The starting design is a nanobody modelled against pyridoxine/pyridoxamine 5'-phosphate oxidase, where it sits across a helix and a neighbouring strand.

Target sequence: MTELHARPLLERDADPDPLRQFAAWFEAARAAGLRAPEATALATATPDGTPSVRMVLLKGFDEDGFVFYTGYGSRKALELEANPRAALLLHWDALGRQVRIEGGVTRASREESEAYFRTRPRGSRIGAWASRQSEPIAGRDELERRRDEVERSHADEEVPVPPSWGGYRLAAGHYEFWQHREDRLHDRLAYTRSESGWSMVRLSP

Starting nanobody: QLQLVESGGGLVQAGGSMRLSCAASRNLDLIVMGWHRQAPGKQRELVAKIYKEDTYYADSVKGRFTISRDNTKNTVYLQMNSLKVEDTAVYYCAAHDMKLGIDYWGQGTQVTVSS

Modelled complex:
Amino acid sequence: MTELHARPLLERDADPDPLRQFAAWFEAARAAGLRAPEATALATATPDGTPSVRMVLLKGFDEDGFVFYTGYGSRKALELEANPRAALLLHWDALGRQVRIEGGVTRASREESEAYFRTRPRGSRIGAWASRQSEPIAGRDELERRRDEVERSHADEEVPVPPSWGGYRLAAGHYEFWQHREDRLHDRLAYTRSESGWSMVRLSP
Amino acid sequence: QLQLVESGGGLVQAGGSMRLSCAASRNLDLIVMGWHRQAPGKQRELVAKIYKEDTYYADSVKGRFTISRDNTKNTVYLQMNSLKVEDTAVYYCAAHDMKLGIDYWGQGTQVTVSS
Repeated sequence: MTELHARPLLERDADPDPLRQFAAWFEAARAAGLRAPEATALATATPDGTPSVRMVLLKGFDEDGFVFYTGYGSRKALELEANPRAALLLHWDALGRQVRIEGGVTRASREESEAYFRTRPRGSRIGAWASRQSEPIAGRDELERRRDEVERSHADEEVPVPPSWGGYRLAAGHYEFWQHREDRLHDRLAYTRSESGWSMVRLSP
Repeated sequence: QLQLVESGGGLVQAGGSMRLSCAASRNLDLIVMGWHRQAPGKQRELVAKIYKEDTYYADSVKGRFTISRDNTKNTVYLQMNSLKVEDTAVYYCAAHDMKLGIDYWGQGTQVTVSS
């Protein structure tokens, strides 16, 4: 597969605000037609340091953080409640790009979670009730039976947001922007939050 | 809660020029602005979009159309030059709000290019 040609990532061209730098790269990925540019690996860990990782979908971002939605009983959520720190990795392979984001995590408000939930297709809203994410289940037939039960319980009615479902917001304290270059001499620019904003340094590849 | 209001459409002769405007109800931070069009009996298609200095154009309009933005007025423009009859369509302003992951659409403005 031929890699798309992308611009070098130079300090003088990079936005001093990493959120704006991220937004520019996110739009570039969307404009290039990548499938699911919002797909993000989320790394979490127990308080004693046992890690786990899985894909989530990034649903929005601003200066207050990066938002994803999940079941609050899932493994990722249990880890975040016990150890509210996480890392995100976005990989835009066709552009030769990666972004790492690290920070502390808090829950999104119920109002925010309800507003987002209402935008989802009805089938997805039913699924959120039917599945206790990460919990063992006897098989697919049992999952489909639960879905059917939830559908019957809300026939011809709006499906409300489950109390056990909602958003998390990662407040970024660190970013790394990674751009593939020839001879493994990749551009790596790291931003760390400081008292006066953000400090940026180049890292060796 | 982002409202988009298009203006500037109308009738123009082939070879002529026209400028469309789209005013947004708030600032354009973390918002990708763009224009789509839909001719009778056809699917809506992307014409151009802009985020900060970065622009994208459909092949059918490259070199003839220019998208620009004025952040002080929260407004995006589409300058359409060398217009062809094939450019006749309803033109829609569109916004992608990265804060919420939501797309917004204007009501559309008719552009008619006569021969």

Residues are numbered sequentially along each chain, without an antibody numbering scheme. All structures here are computer models, and the effects on binding are predicted from them rather than measured.

In the binder's CDR3, M98 lies against the target's A23, F26, E27 and F61, and H96 rests on target R30. Binder M98 and K99 also hydrogen-bond, backbone to backbone, with F61 in the target strand. From CDR2, Y51 covers the target helix at A23, A24 and E27, while K49, K52 and D54 form salt bridges with target E27, D15 and R7, respectively. CDR1 places L30 against target D62 and V32 against target E27.

Each design makes one swap in the parent, meaning the best design so far, and is compared with it.

## Design 1: H96→W

The swap H96→W in CDR3 reduces predicted binding. The histidine rests against target R30, whereas the tryptophan variant cannot be placed reliably on the target. The larger double ring may be hard to fit beside the helix. The parent keeps H96.

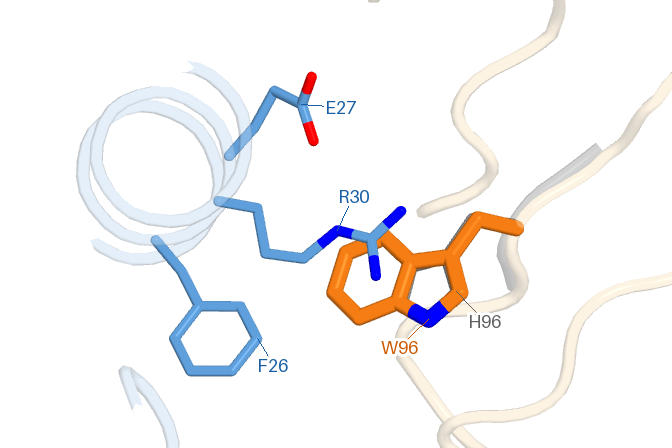
H96→W beside target F26, E27 and R30, with the old side chain in gray, the new one in orange and target residues in blue. Dashes in these pictures mark polar contacts in a single prediction; the discussion ignores those that don't recur across predictions.

## Design 2: V32→K

With V32→K in CDR1, the design ranks far lower. Valine touches target E27, and a lysine might seem a natural partner for that acid, but the model finds no dependable binding position. There is probably too little room for a long, charged side chain. The swap is dropped.

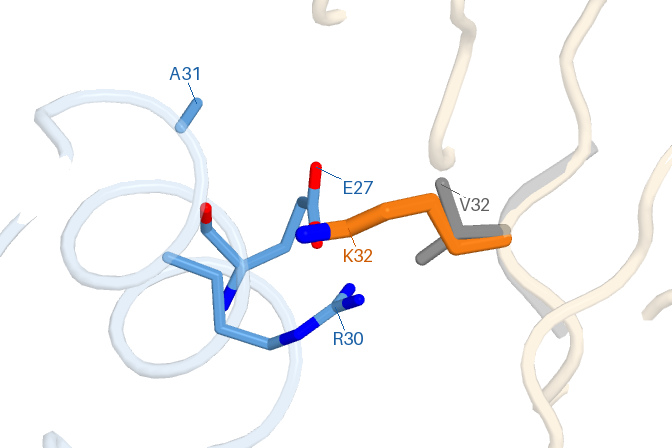
V32→K laid onto the earlier design's pose, near target E27, R30 and A31.

## Design 3: M98→L

M98→L in CDR3 is predicted to destabilize the complex greatly. Methionine reaches A23, F26 and E27 on the target helix and F61 on the strand; with leucine, the binder's placement becomes uncertain. Both residues are hydrophobic, so shape is the likely issue: a flexible, unbranched chain can settle where a branched one cannot. M98 stays.

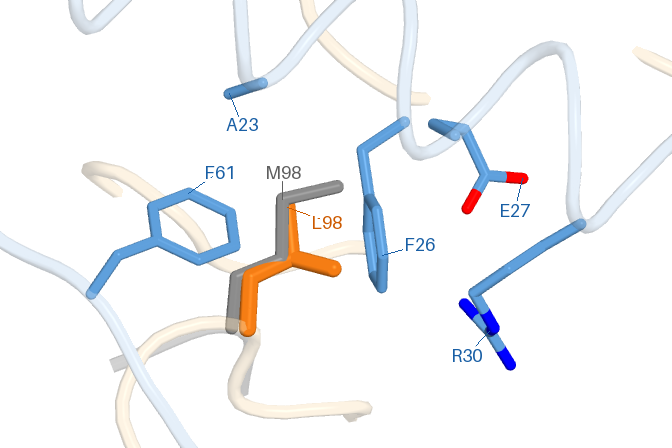
M98→L among target A23, F26, E27, R30 and F61.

## Design 4: H96→L

The design carrying H96→L is predicted to bind much more weakly. No trustworthy arrangement emerges to show what replaces histidine's contact with target R30. Bulk alone cannot explain both this result and the tryptophan one, so the site may prefer a compact, polar ring. The histidine is retained.

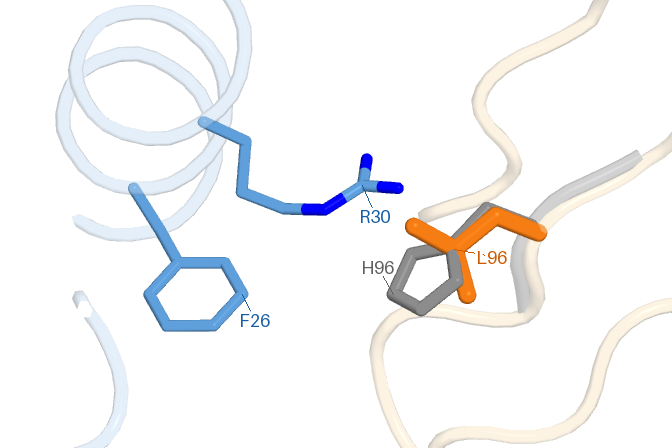
H96→L overlaid on the earlier design's pose, with target F26 and R30.

## Design 5: G101→A

G101→A in CDR3 improves predicted binding. Glycine only grazes target K59, while alanine's methyl group sits against it. The methyl plausibly fills a small gap, and alanine may also make the loop less flexible. This design becomes the parent.

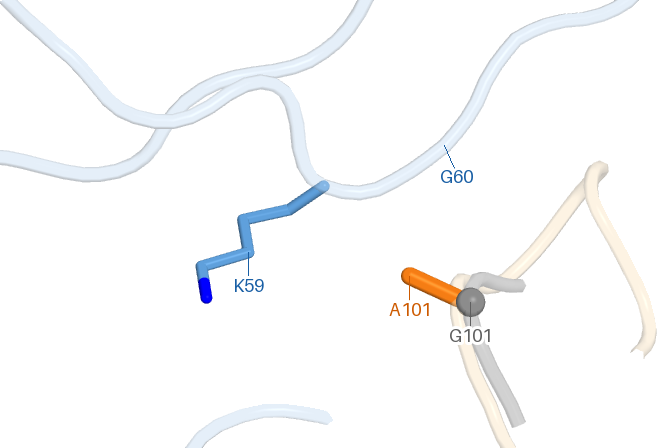
G101→A next to target K59 and G60.

## Design 6: Y51→S

After Y51→S in CDR2, predicted binding is sharply reduced. The tyrosine ring lies over target A23, A24 and E27, and the serine variant has no well-defined docking position. Alanines leave a shallow, nonpolar patch on a helix, which serine is probably too small and polar to cover. The parent stands.

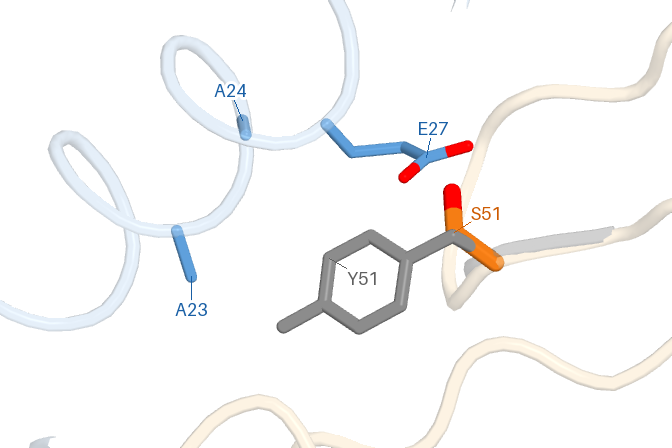
Y51→S placed on the earlier design's pose, facing target A23, A24 and E27.

## Design 7: A101→Y

The A101→Y design ranks far below the parent. Alanine fits against target K59, but with tyrosine the complex is no longer modelled with confidence. Read alongside the glycine result, this suggests room for a methyl group but not for a large ring. A101 is kept.

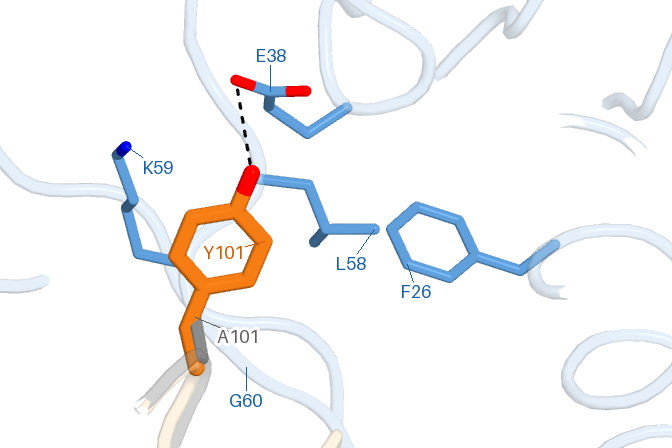
A101→Y with target F26, E38, L58, K59 and G60.

## Design 8: Y56→P

Y56→P in CDR2 leaves predicted binding essentially unchanged. In the parent, tyrosine leans on target A31; proline makes no lasting contact. Binder K49 also loses touch with A31, and binder K99 loses its backbone hydrogen bond to target F61, while binder H96 gains a hydrogen bond to target R30. That gain may offset the losses. The swap is not carried forward.

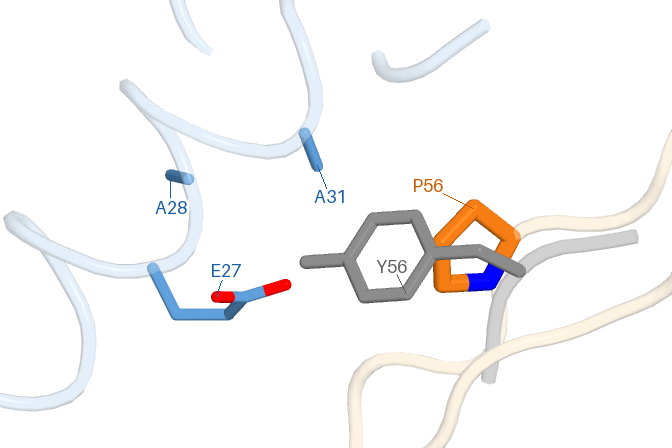
Y56→P near target E27, A28 and A31.

## Design 9: Y51→F

Y51→F is predicted to stabilize the complex. Phenylalanine covers target A23, A24 and E27 just as tyrosine does, so the contacts alone do not explain the gain. One possibility is that the hydroxyl is partly shielded from water without a good hydrogen-bond partner. The new parent carries F51 and A101.

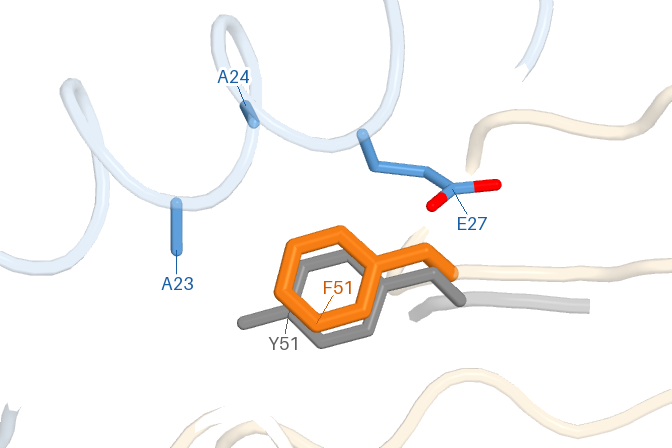
Y51→F over target A23, A24 and E27.

## Design 10: V32→K

V32→K, now made in the updated parent, greatly reduces predicted binding. As before, valine's contact with target E27 gives way to an unresolved binding position. The swaps at binder positions 51 and 101 apparently do nothing to accommodate a lysine here, and it is discarded.

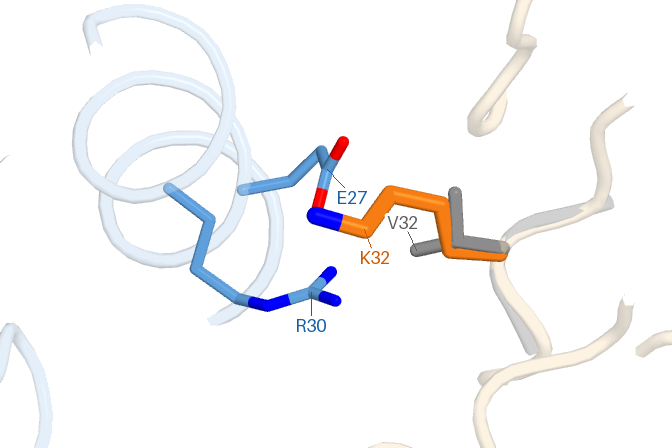
V32→K superimposed on the earlier design's pose, beside target E27 and R30.

## Design 11: K49→Y

With K49→Y in CDR2, the nanobody is predicted to bind far more weakly. Lysine forms a salt bridge with target E27, despite lying near the positive R30. Tyrosine still touches target E27 and A31 but cannot pair charges, and binder F51 and Y56 lose their respective contacts with those residues.

New contacts appear elsewhere: binder K52 meets target R20, and target R30 gains a hydrogen bond with binder H96 and a salt bridge with binder D103. These seem not to compensate for the lost charge pair and disturbed packing. K49 remains.

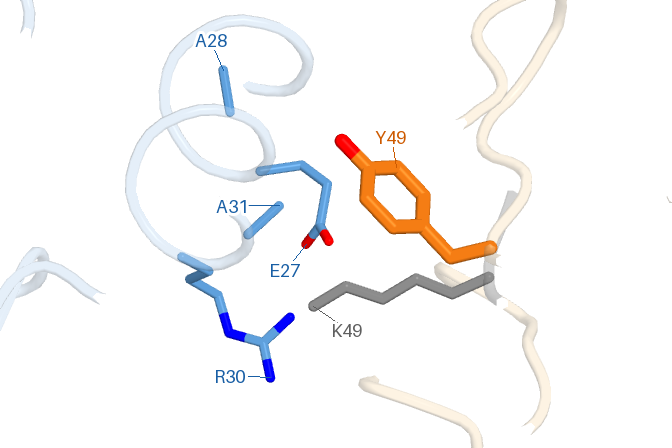
K49→Y alongside target E27, A28, R30 and A31.

## Design 12: Y56→A

Y56→A ranks lower than the parent. Alanine does not maintain tyrosine's contact with target A31, although binder K49 no longer sits close to the like charge of target R30. Proline gives up the same A31 contact without a net penalty, so lost packing cannot be the whole explanation; backbone shape may matter too. The parent keeps Y56.

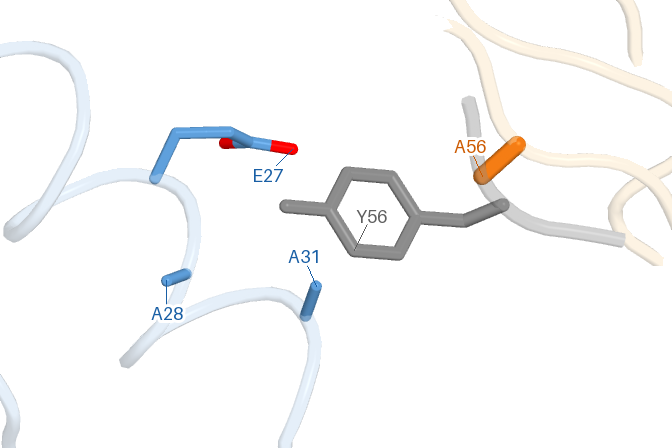
Y56→A opposite target E27, A28 and A31.

## Design 13: V32→A

The V32→A design is predicted to bind more tightly. Alanine preserves the contact with target E27, while binder Y56 now reaches target A28 and binder D103 forms a salt bridge with target R30. A smaller side chain may let the surrounding loops settle against the helix, which also fits the results with lysine. A32 joins F51 and A101 in the parent.

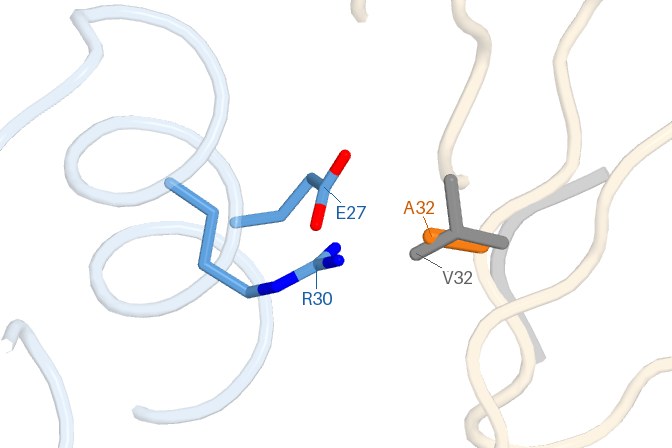
V32→A beside target E27 and R30.

## Design 14: K52→N

Predicted binding is about the same after K52→N in CDR2. The salt bridge to target D15 disappears, asparagine finds no consistent partner, and binder L30 loses contact with target R20. The bridge seems to contribute little, as often happens when water can solvate both charges. The parent is unchanged.

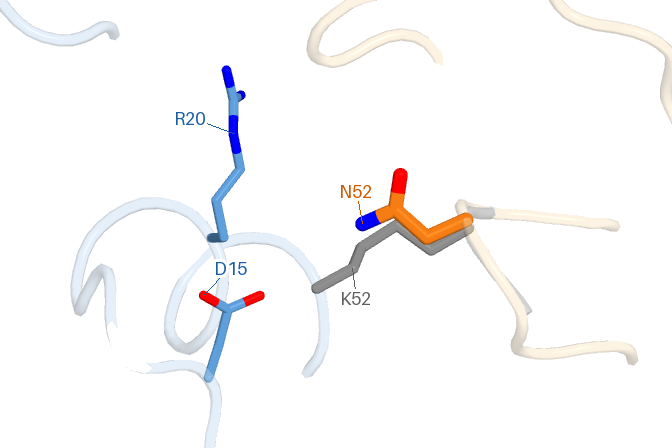
K52→N with target D15 and R20.

## Design 15: F51→L

F51→L is predicted to destabilize the complex strongly. Leucine still meets target A23 and E27 but no longer reaches A24, and binder Y56 picks up a contact with target E27. Taken with serine and tyrosine, this suggests that the patch needs a broad, flat ring, and that hydrophobicity alone is insufficient. F51 stays.

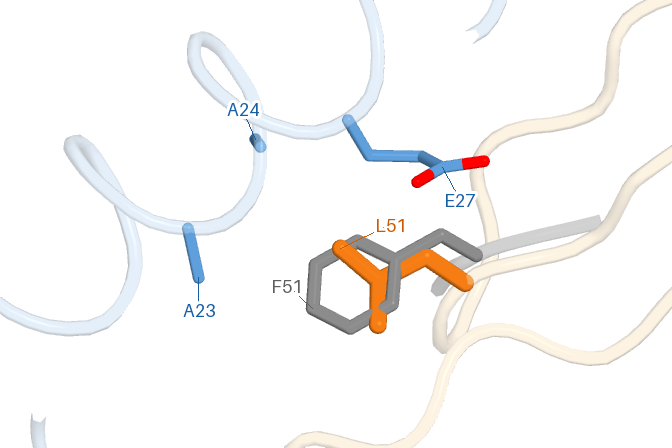
F51→L against target A23, A24 and E27.

## Design 16: D29→Y

D29→Y in CDR1 ranks about level with the parent. Aspartate forms a salt bridge with target R20 but also lies near the negative E63 of the target. Tyrosine trades both for a hydrogen bond to E63. Meanwhile, binder K99 gains a salt bridge with target D62, and binder L30 comes away from target R20. The changes appear to cancel, and D29 is retained.

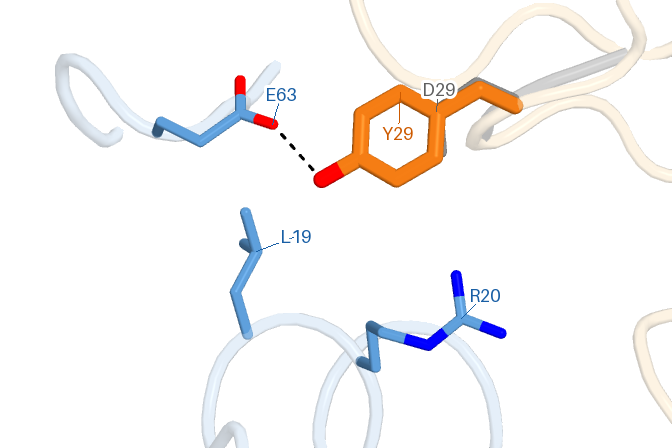
D29→Y near target L19, R20 and E63.

## Design 17: D29→F

With D29→F, predicted binding is effectively unchanged. Phenylalanine lies against target R20 and E63 in place of aspartate's charge interactions. Again, binder K99 pairs with target D62 and binder L30 loses target R20. Since an acid and both aromatic residues fare alike, this position seems tolerant. The swap is not adopted.

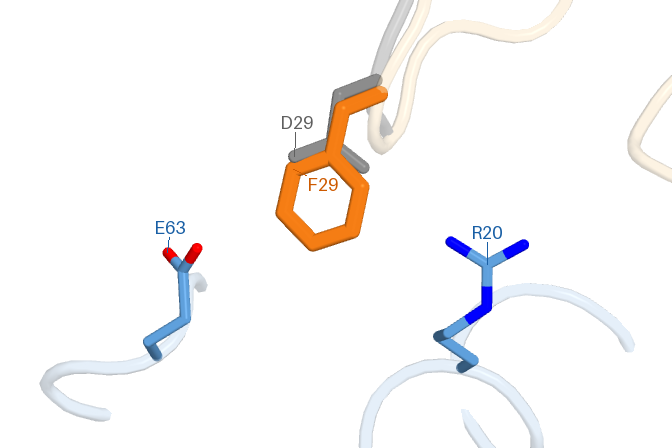
D29→F beside target R20 and E63.

## What the target favors

Design 13 is the best overall. It combines V32→A, Y51→F and G101→A, ranks far higher than the starting design and has a confidently modelled interface.

Final nanobody: QLQLVESGGGLVQAGGSMRLSCAASRNLDLIAMGWHRQAPGKQRELVAKIFKEDTYYADSVKGRFTISRDNTKNTVYLQMNSLKVEDTAVYYCAAHDMKLAIDYWGQGTQVTVSS

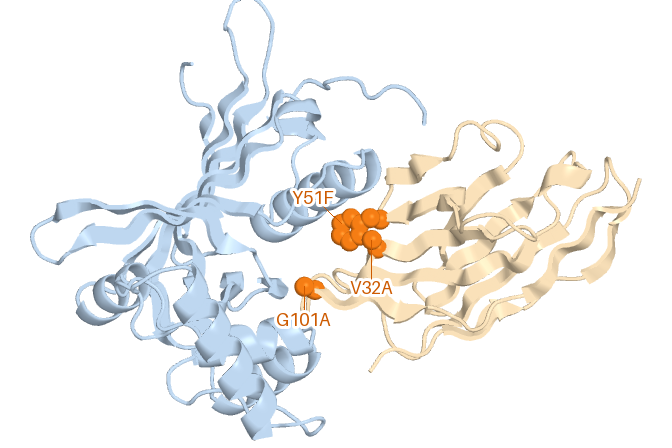
The whole final complex, with the target in pale blue, the binder in pale orange and the side chains that differ from the start as orange spheres.

The predictions favor a binder that fits closely along the target helix from A23 to A31 and reaches the strand around F61. At binder position 98 they favor methionine, which spans helix and strand and hydrogen-bonds to the strand's backbone. Position 51 calls for an aromatic ring, preferably phenylalanine, over target A23 and A24. Lysine is favored at 49, opposite target E27, and histidine at 96, against target R30.

Small side chains complete the fit, with alanine the best of those tried at binder positions 32 and 101. Tyrosine at 56 is preferred to alanine, though proline does about as well. Binder positions 29 and 52 can give up their salt bridges at little predicted cost.

The swaps to avoid put long or bulky side chains at binder positions 32 or 101, remove the ring at 51, exchange K49 for tyrosine, or replace H96 with leucine or tryptophan. Even leucine for M98 is strongly disfavored, which suggests that at the centre of this site a side chain needs the right shape as well as the right chemistry.